# Varying a nanobody against a bacterial anti-sigma factor antagonist

A phenylalanine in a loop of this bacterial anti-sigma factor antagonist offers its aromatic ring to a binder. Around it lie a histidine and helices bearing both hydrophobic side chains and arginines.

Target sequence: MTVSPRRYANAVVLSVAGRLDQDTCDDFRLELMKHVEQTARDGGAIVLDLGGLEYVSSAGLRCFMLASRQAKSQHGRILVASLQPMVAEIFEISHFNLVFQVLPTVREALGATSSDALAAYEKA

Starting nanobody: QLQLVESGGGLVQAGGSMRLSCAASGSGPGDWMGWHRQAPGKQRELVAAIVDEFTIFDDSVKGRFTISRDNTKNTVYLQMNSLKVEDTAVYYCARIVLEPPPSLYWGQGTQVTVSS

Modelled complex:
Amino acid sequence: MTVSPRRYANAVVLSVAGRLDQDTCDDFRLELMKHVEQTARDGGAIVLDLGGLEYVSSAGLRCFMLASRQAKSQHGRILVASLQPMVAEIFEISHFNLVFQVLPTVREALGATSSDALAAYEKA
Amino acid sequence: QLQLVESGGGLVQAGGSMRLSCAASGSGPGDWMGWHRQAPGKQRELVAAIVDEFTIFDDSVKGRFTISRDNTKNTVYLQMNSLKVEDTAVYYCARIVLEPPPSLYWGQGTQVTVSS
Repeated sequence: MTVSPRRYANAVVLSVAGRLDQDTCDDFRLELMKHVEQTARDGGAIVLDLGGLEYVSSAGLRCFMLASRQAKSQHGRILVASLQPMVAEIFEISHFNLVFQVLPTVREALGATSSDALAAYEKA
Repeated sequence: QLQLVESGGGLVQAGGSMRLSCAASGSGPGDWMGWHRQAPGKQRELVAAIVDEFTIFDDSVKGRFTISRDNTKNTVYLQMNSLKVEDTAVYYCARIVLEPPPSLYWGQGTQVTVSS
């Protein structure tokens, strides 16, 4: 499982690949929380690009919930983009649309954060 | 086998309160559980869900409903306060099992009727 960060103005895109389960959740949580802490200073947003995420377990969903709670307490945002079909089904039945704004693409998610983030993404 | 048994429904006046219970058998720790409702002529909709300390609420019930769990009894409760006529529905307990394939399990439902 890998996490690859990219910054676009005040937004950070975290591209996640592989599986998010009991074995990988703790490492993912530590990496994600570093970026959440940074956005608290900047007042920015995180876009979780889940286009490479093949599976998420209950432990993985709890990692997302913990990150959402932390971001909210810091007045930050976490958006989700590019869900694969299996993960999209898991999000739908778990009602994670009420926890995260989910968008089809990273571009659309960045546009929902700010015009500066979208402009930066389109220049790269 | 998974079984979900709802109880606590009935008739209540608007502004009143009611508590629903859902006893689950065969469920494992950390499962997502919750309540959905279906009003006449409408689709079934989420009311509230709980996993560990995390709760999710539909906006229409936020501030009026609370959800809790008693792990020793494997039971989930929905406390409904300040009830409105539009809360009238059949309330279903639900359990989500994420082991592939992801599955949503339902109880048989309990009627809640809010009269003006």

All structures and statements about binding here come from computation, not experiment. Residues are numbered sequentially along each chain, not by an antibody scheme.

At the start, the nanobody's CDR1 residue W32 rests on that phenylalanine, target F96, and on target L61. CDR2 meets the target helix carrying R62 and R69, while CDR3 covers target M86, I90 and I93. Each step is compared with the running best, initially this starting design.

## Step 1: F to I at position 54, P to Y at position 102

This pair is predicted to be strongly deleterious. In CDR2, F54 lies against target M65, L66 and R69, whereas isoleucine reaches only M65. In CDR3, Y102 hydrogen-bonds to the backbone of target V56 but gives up proline's contact with I93. Neither substitution can be blamed alone, and both are dropped.

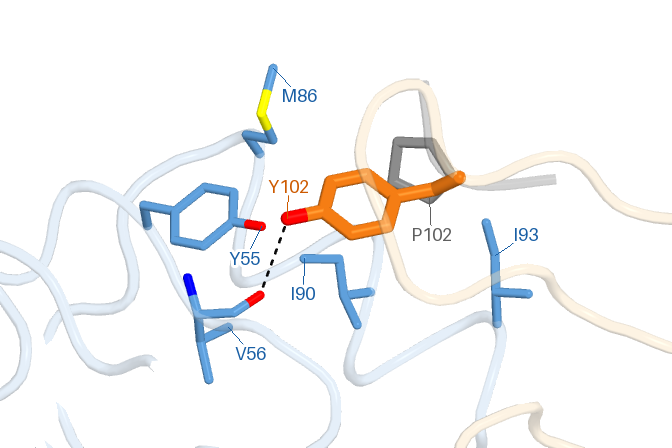
P to Y at position 102 near target V56, M86, I90 and I93, with the old side chain gray, the new one orange and target residues blue. These views use one predicted model apiece and draw its polar contacts as dashes; only those that persist from model to model count as bonds in the text.

## Step 2: I to Q at position 56

The modelled interface deteriorates sharply. I56, in CDR2, sits against target L98 and V99, and the glutamine variant cannot be placed reliably. A polar amide probably suits this hydrophobic patch poorly, and isoleucine stays.

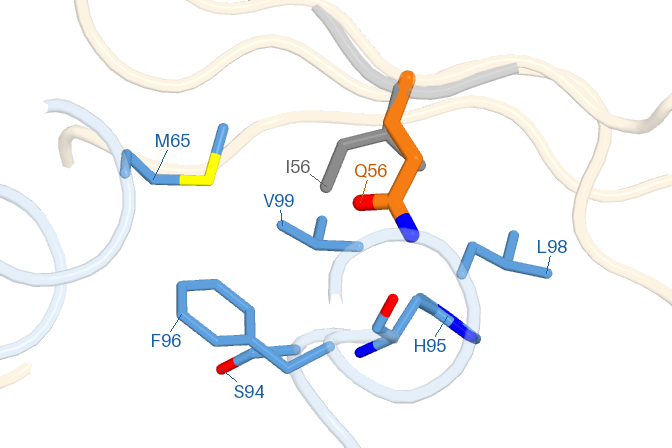
I to Q at position 56, laid onto the earlier design's pose, near target F96, L98 and V99.

## Step 3: F to L at position 54

Leucine is predicted to be deleterious. It still touches target M65, L66 and R69, but the neighbouring binder residue E53 loses its salt bridge to R69, which may account for the decline. The running best is unchanged.

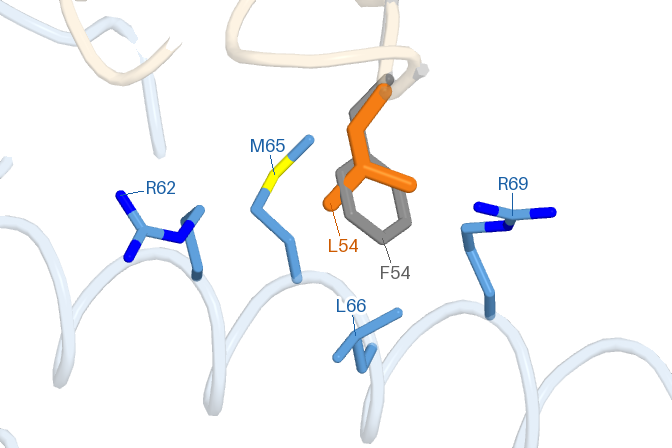
F to L at position 54, beside target M65, L66 and R69.

## Step 4: F to Y at position 54

The modelled interface deteriorates with tyrosine. The ring keeps the same partners, and binder V51, I56 and I96 add contacts. However, the bridge from E53 to target R69 breaks again, and binder P100 leaves target M86. Tyrosine is set aside.

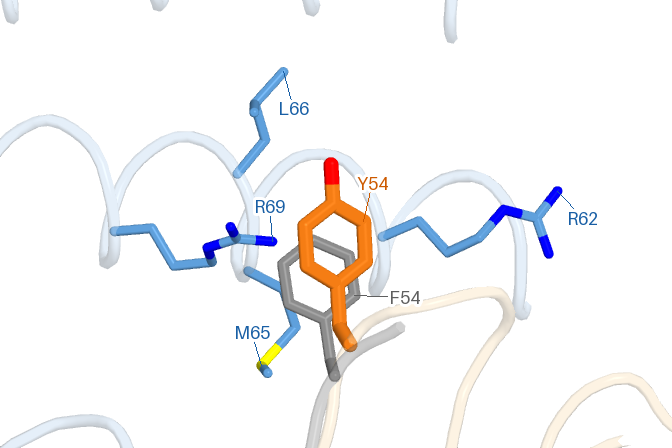
F to Y at position 54, beside target M65, L66 and R69.

## Step 5: V to I at position 51, S to R at position 103

Together these are predicted to be beneficial, and both enter the running best. Position 51 in CDR2 goes from grazing target R62 to grazing S58, while position 103 in CDR3 only brushes target I93 before and after. Binder P100 loses its contact with target M86. These contacts do not explain the gain.

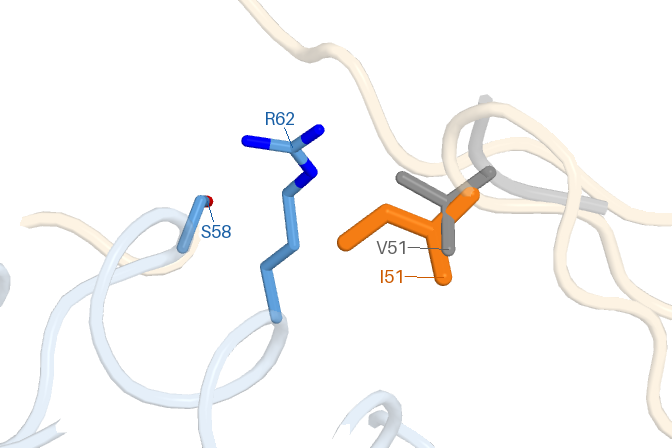
V to I at position 51, with target S58 and R62.

## Step 6: F to L at position 54

On the new background the modelled interface improves, and leucine is carried forward. It keeps phenylalanine's partners, and this time the bridge from E53 to target R69 survives. Binder I56 trades target H95 for M65, binder L98 trades L61 for S57, and binder I96 gains S94. Comparison with step 3 shows that a substitution's value can depend on the rest of the design.

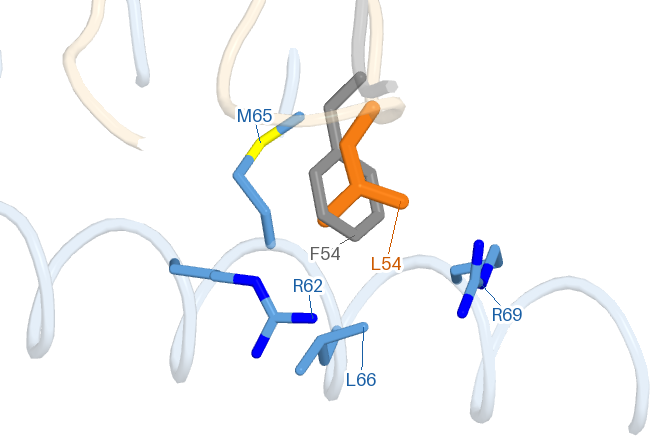
F to L at position 54, with target R62, M65, L66 and R69.

## Step 7: I to S at position 56

Serine is predicted to be strongly deleterious. I56 now nestles among target M65, F96, L98 and V99, while the variant has no dependable pose. A small polar side chain presumably cannot fill that space, and it is rejected.

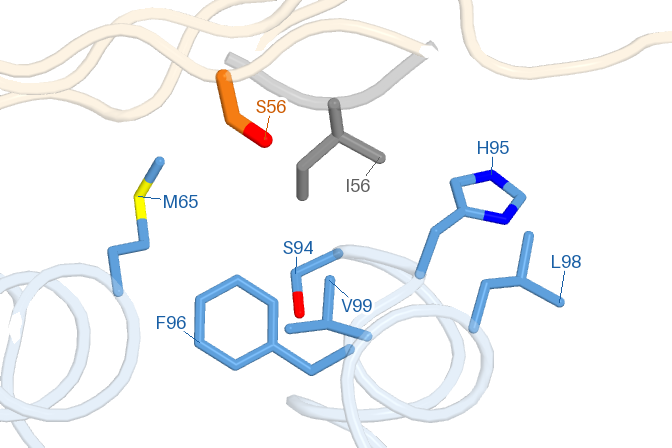
I to S at position 56, near target M65, F96, L98 and V99.

## Step 8: P to I at position 102

The modelled interface deteriorates, so proline remains. P102 touches target M86 and I90, but isoleucine retains only I90. Proline's compact ring may fit this surface better, or help hold CDR3 in shape.

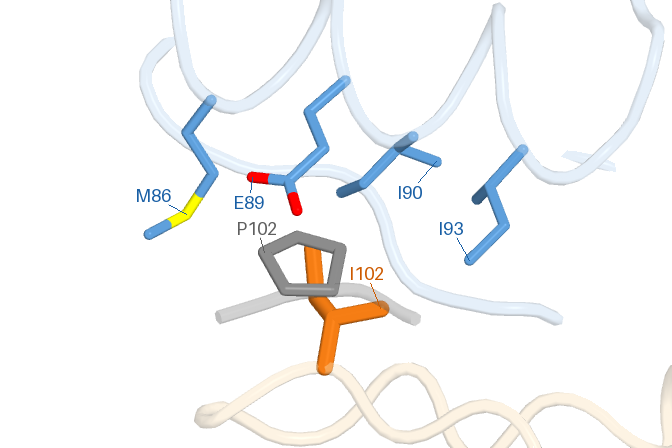
P to I at position 102, near target M86 and I90.

## Step 9: L to F at position 104

This CDR3 substitution is predicted to be highly deleterious and is discarded. Either side chain lies on target I93, but with phenylalanine, binder I96 loses target S94. The larger ring may disturb its neighbours, though so small a contact change hardly explains the drop.

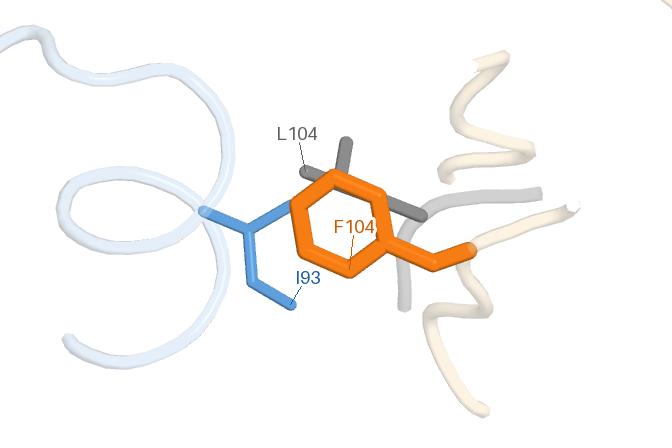
L to F at position 104, beside target I93.

## Step 10: I to T at position 56

Threonine is predicted to be deleterious and is not kept. It merely skims target M65 and V99, losing F96 and L98. Its branched shape and methyl group may explain why it costs less than serine.

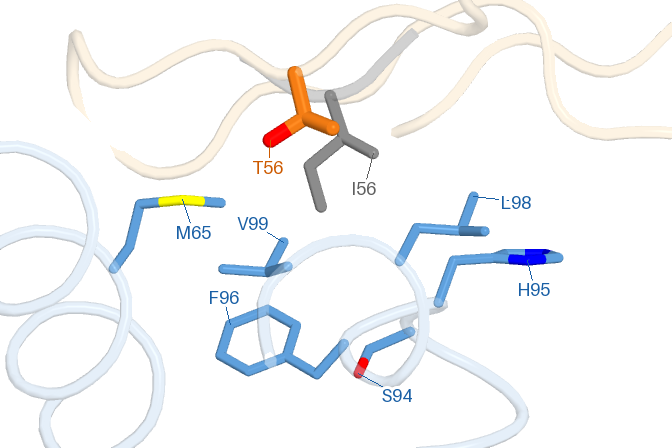
I to T at position 56, near target M65, F96, L98 and V99.

## Step 11: I to K at position 96, P to V at position 100

With these CDR3 substitutions the modelled interface deteriorates. K96 stays on target I93 and hydrogen-bonds to its backbone, but leaves S94. V100 touches target M86 as proline does in the running best. Among other losses, binder framework residue H36 no longer hydrogen-bonds to target H95. Neither substitution is retained.

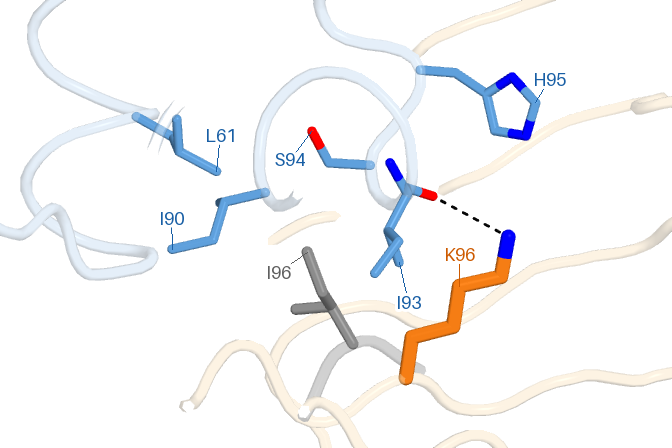
I to K at position 96, near target I93, S94 and H95.

## Step 12: I to L at position 96

This swap is predicted to be neutral, and the running best stands. Leucine holds target I93 but not S94, and the bond from binder H36 to target H95 disappears. A new contact between binder P102 and target I93 may compensate.

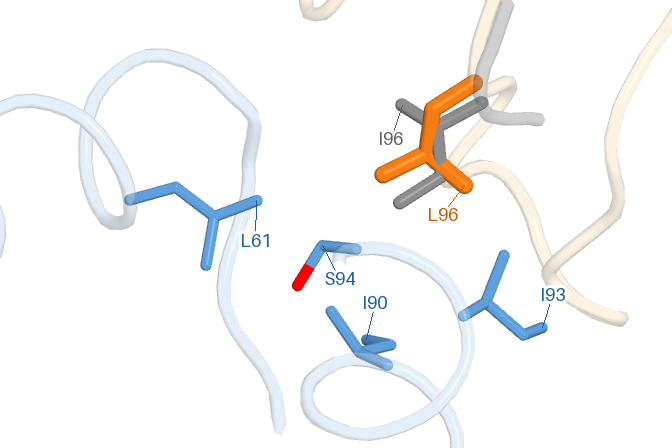
I to L at position 96, near target I93 and S94.

## Step 13: I to Y at position 51

The modelled interface deteriorates severely. In the running best, I51 now rests against target L61, R62 and F96. Tyrosine meets S58 and R62 instead, and binder W32 loses its hydrogen bond to the backbone of target S94. The ring seems too bulky for isoleucine's place, and I51 stays.

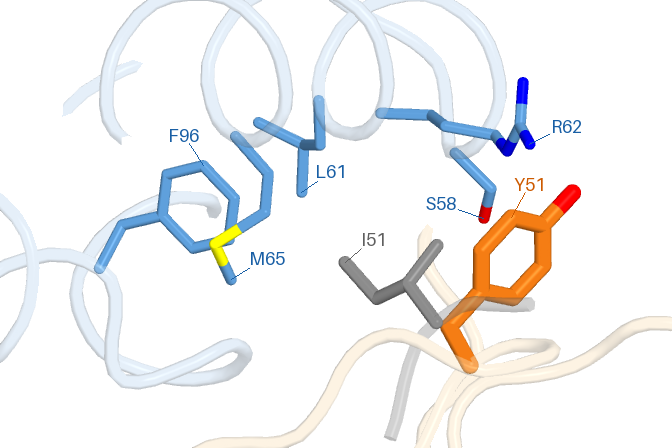
I to Y at position 51, among target S58, L61, R62 and F96.

## Step 14: I to V at position 51, E to G at position 53

The combination is predicted to be strongly deleterious and is dropped. Valine touches target S58 in place of L61, R62 and F96, while glycine removes the CDR2 salt bridge to target R69. Lost packing and lost charge could each contribute.

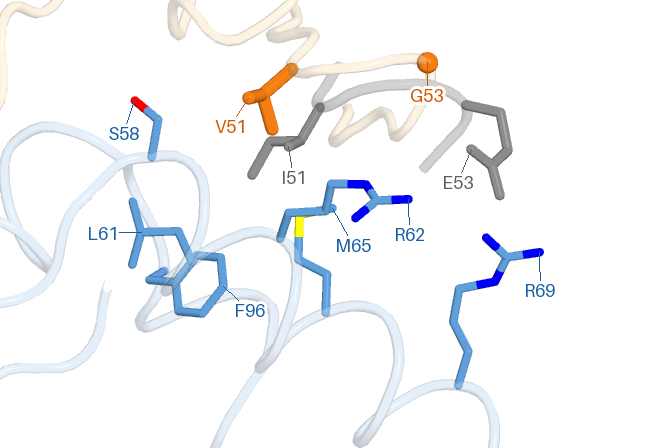
I to V at position 51 and E to G at position 53, with target S58, L61, R62, R69 and F96.

## Step 15: P to M at position 102

The modelled interface deteriorates greatly. Like isoleucine here, methionine keeps target I90 and loses M86. Binder I51 also parts from target R62, and I56 from target L98. A flexible chain appears a poor substitute for proline, which is retained.

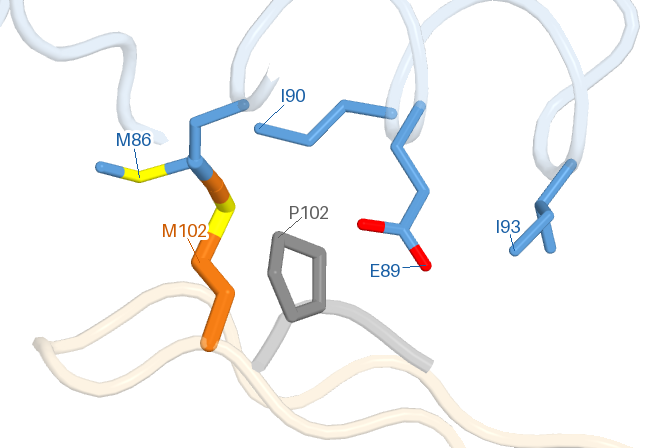
P to M at position 102, near target M86 and I90.

## Step 16: L to D at position 54

Aspartate is predicted to be beneficial and joins the running best. It keeps target M65, gives up L66, and turns simple packing on R69 into a salt bridge. Meanwhile, binder D31 replaces D52 as the ionic partner of target R62. A negative charge plausibly suits this arginine-bearing helix.

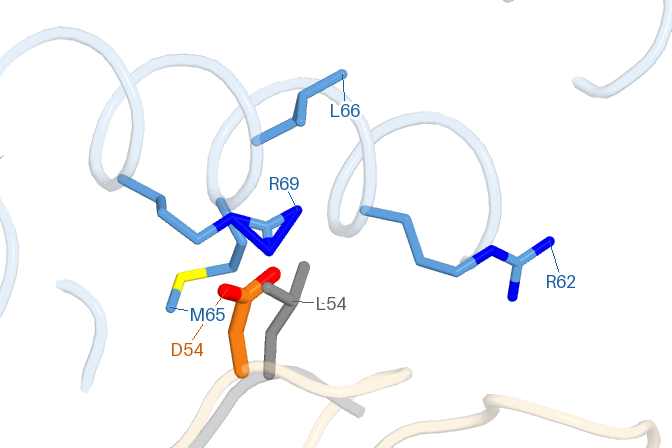
L to D at position 54, beside target R62, M65, L66 and R69.

## Step 17: I to P at position 56, R to G at position 103

This pair is predicted to be highly deleterious. Proline touches only target M65, abandoning H95, F96, L98 and V99. Position 103 remains peripheral, though binder L104 slips off target I93. The result fits the earlier sensitivity of position 56, but glycine may also loosen CDR3. Both are discarded.

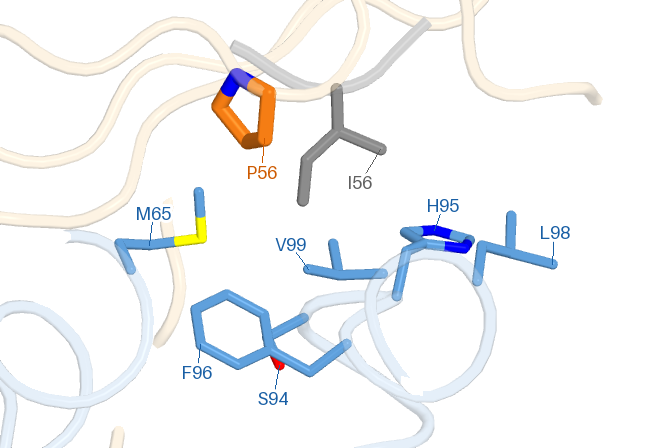
I to P at position 56, near target M65, H95, F96, L98 and V99.

## Step 18: I to T at position 56, L to Y at position 104

The modelled interface deteriorates steeply, and neither substitution is kept. Of isoleucine's partners, threonine retains only target L98. Y104 stays on target I93 and adds hydrogen bonds to its backbone and to H95, but binder W32 and H36 lose theirs to S94 and H95. The new bonds apparently do not repay the losses.

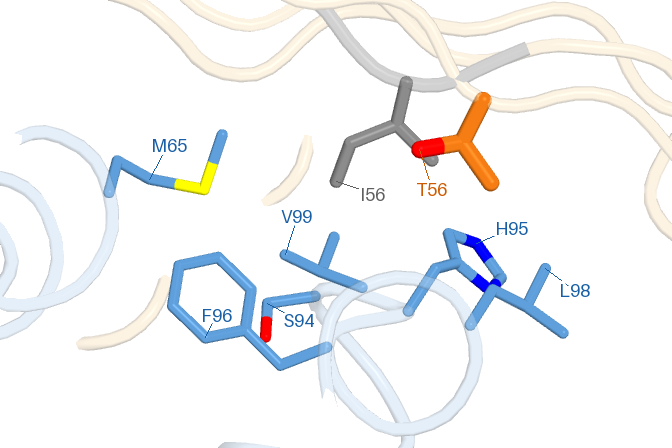
I to T at position 56, near target H95, F96, L98 and V99.

## The resulting design

The best design overall comes from step 16 and is predicted to be far better than the start. It carries V to I at position 51, F to D at position 54 and S to R at position 103.

Final sequence: QLQLVESGGGLVQAGGSMRLSCAASGSGPGDWMGWHRQAPGKQRELVAAIIDEDTIFDDSVKGRFTISRDNTKNTVYLQMNSLKVEDTAVYYCARIVLEPPPRLYWGQGTQVTVSS

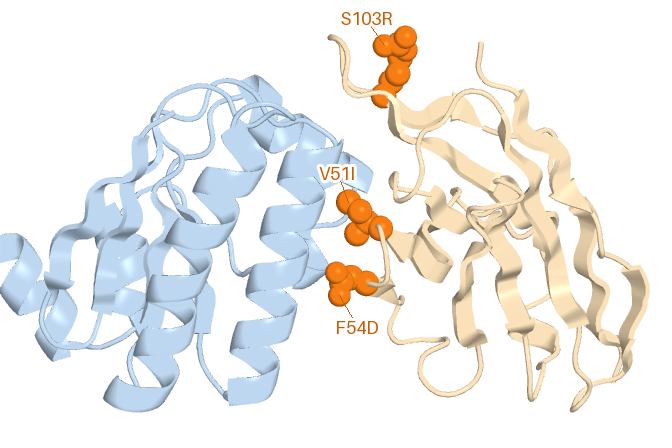
The whole final complex, with the target pale blue, the binder pale orange and side chains that differ from the start as orange spheres.

## What this target wants from a binder

The predictions favor aliphatic side chains on the target's hydrophobic surface. The clearest case is binder I56 against target H95, F96, L98 and V99, where smaller or polar replacements all fare worse. At position 51, near target L61, R62 and M65, isoleucine is preferred to bulky tyrosine.

Facing the arginines, the models favor acids, with binder D54 pairing with target R69 and D31 with R62. Variants that lose the salt bridge to R69 without replacing it decline. Binder W32 and H36 supply hydrogen bonds to target S94 and H95, though neither is varied here.

In CDR3, the predictions favor proline at 102 over target M86 and I90, and either isoleucine or leucine at 96, with leucine at 104, against target I93. They argue against aromatic rings at 104, against replacing P102, and against gaining new hydrogen bonds at the expense of established contacts.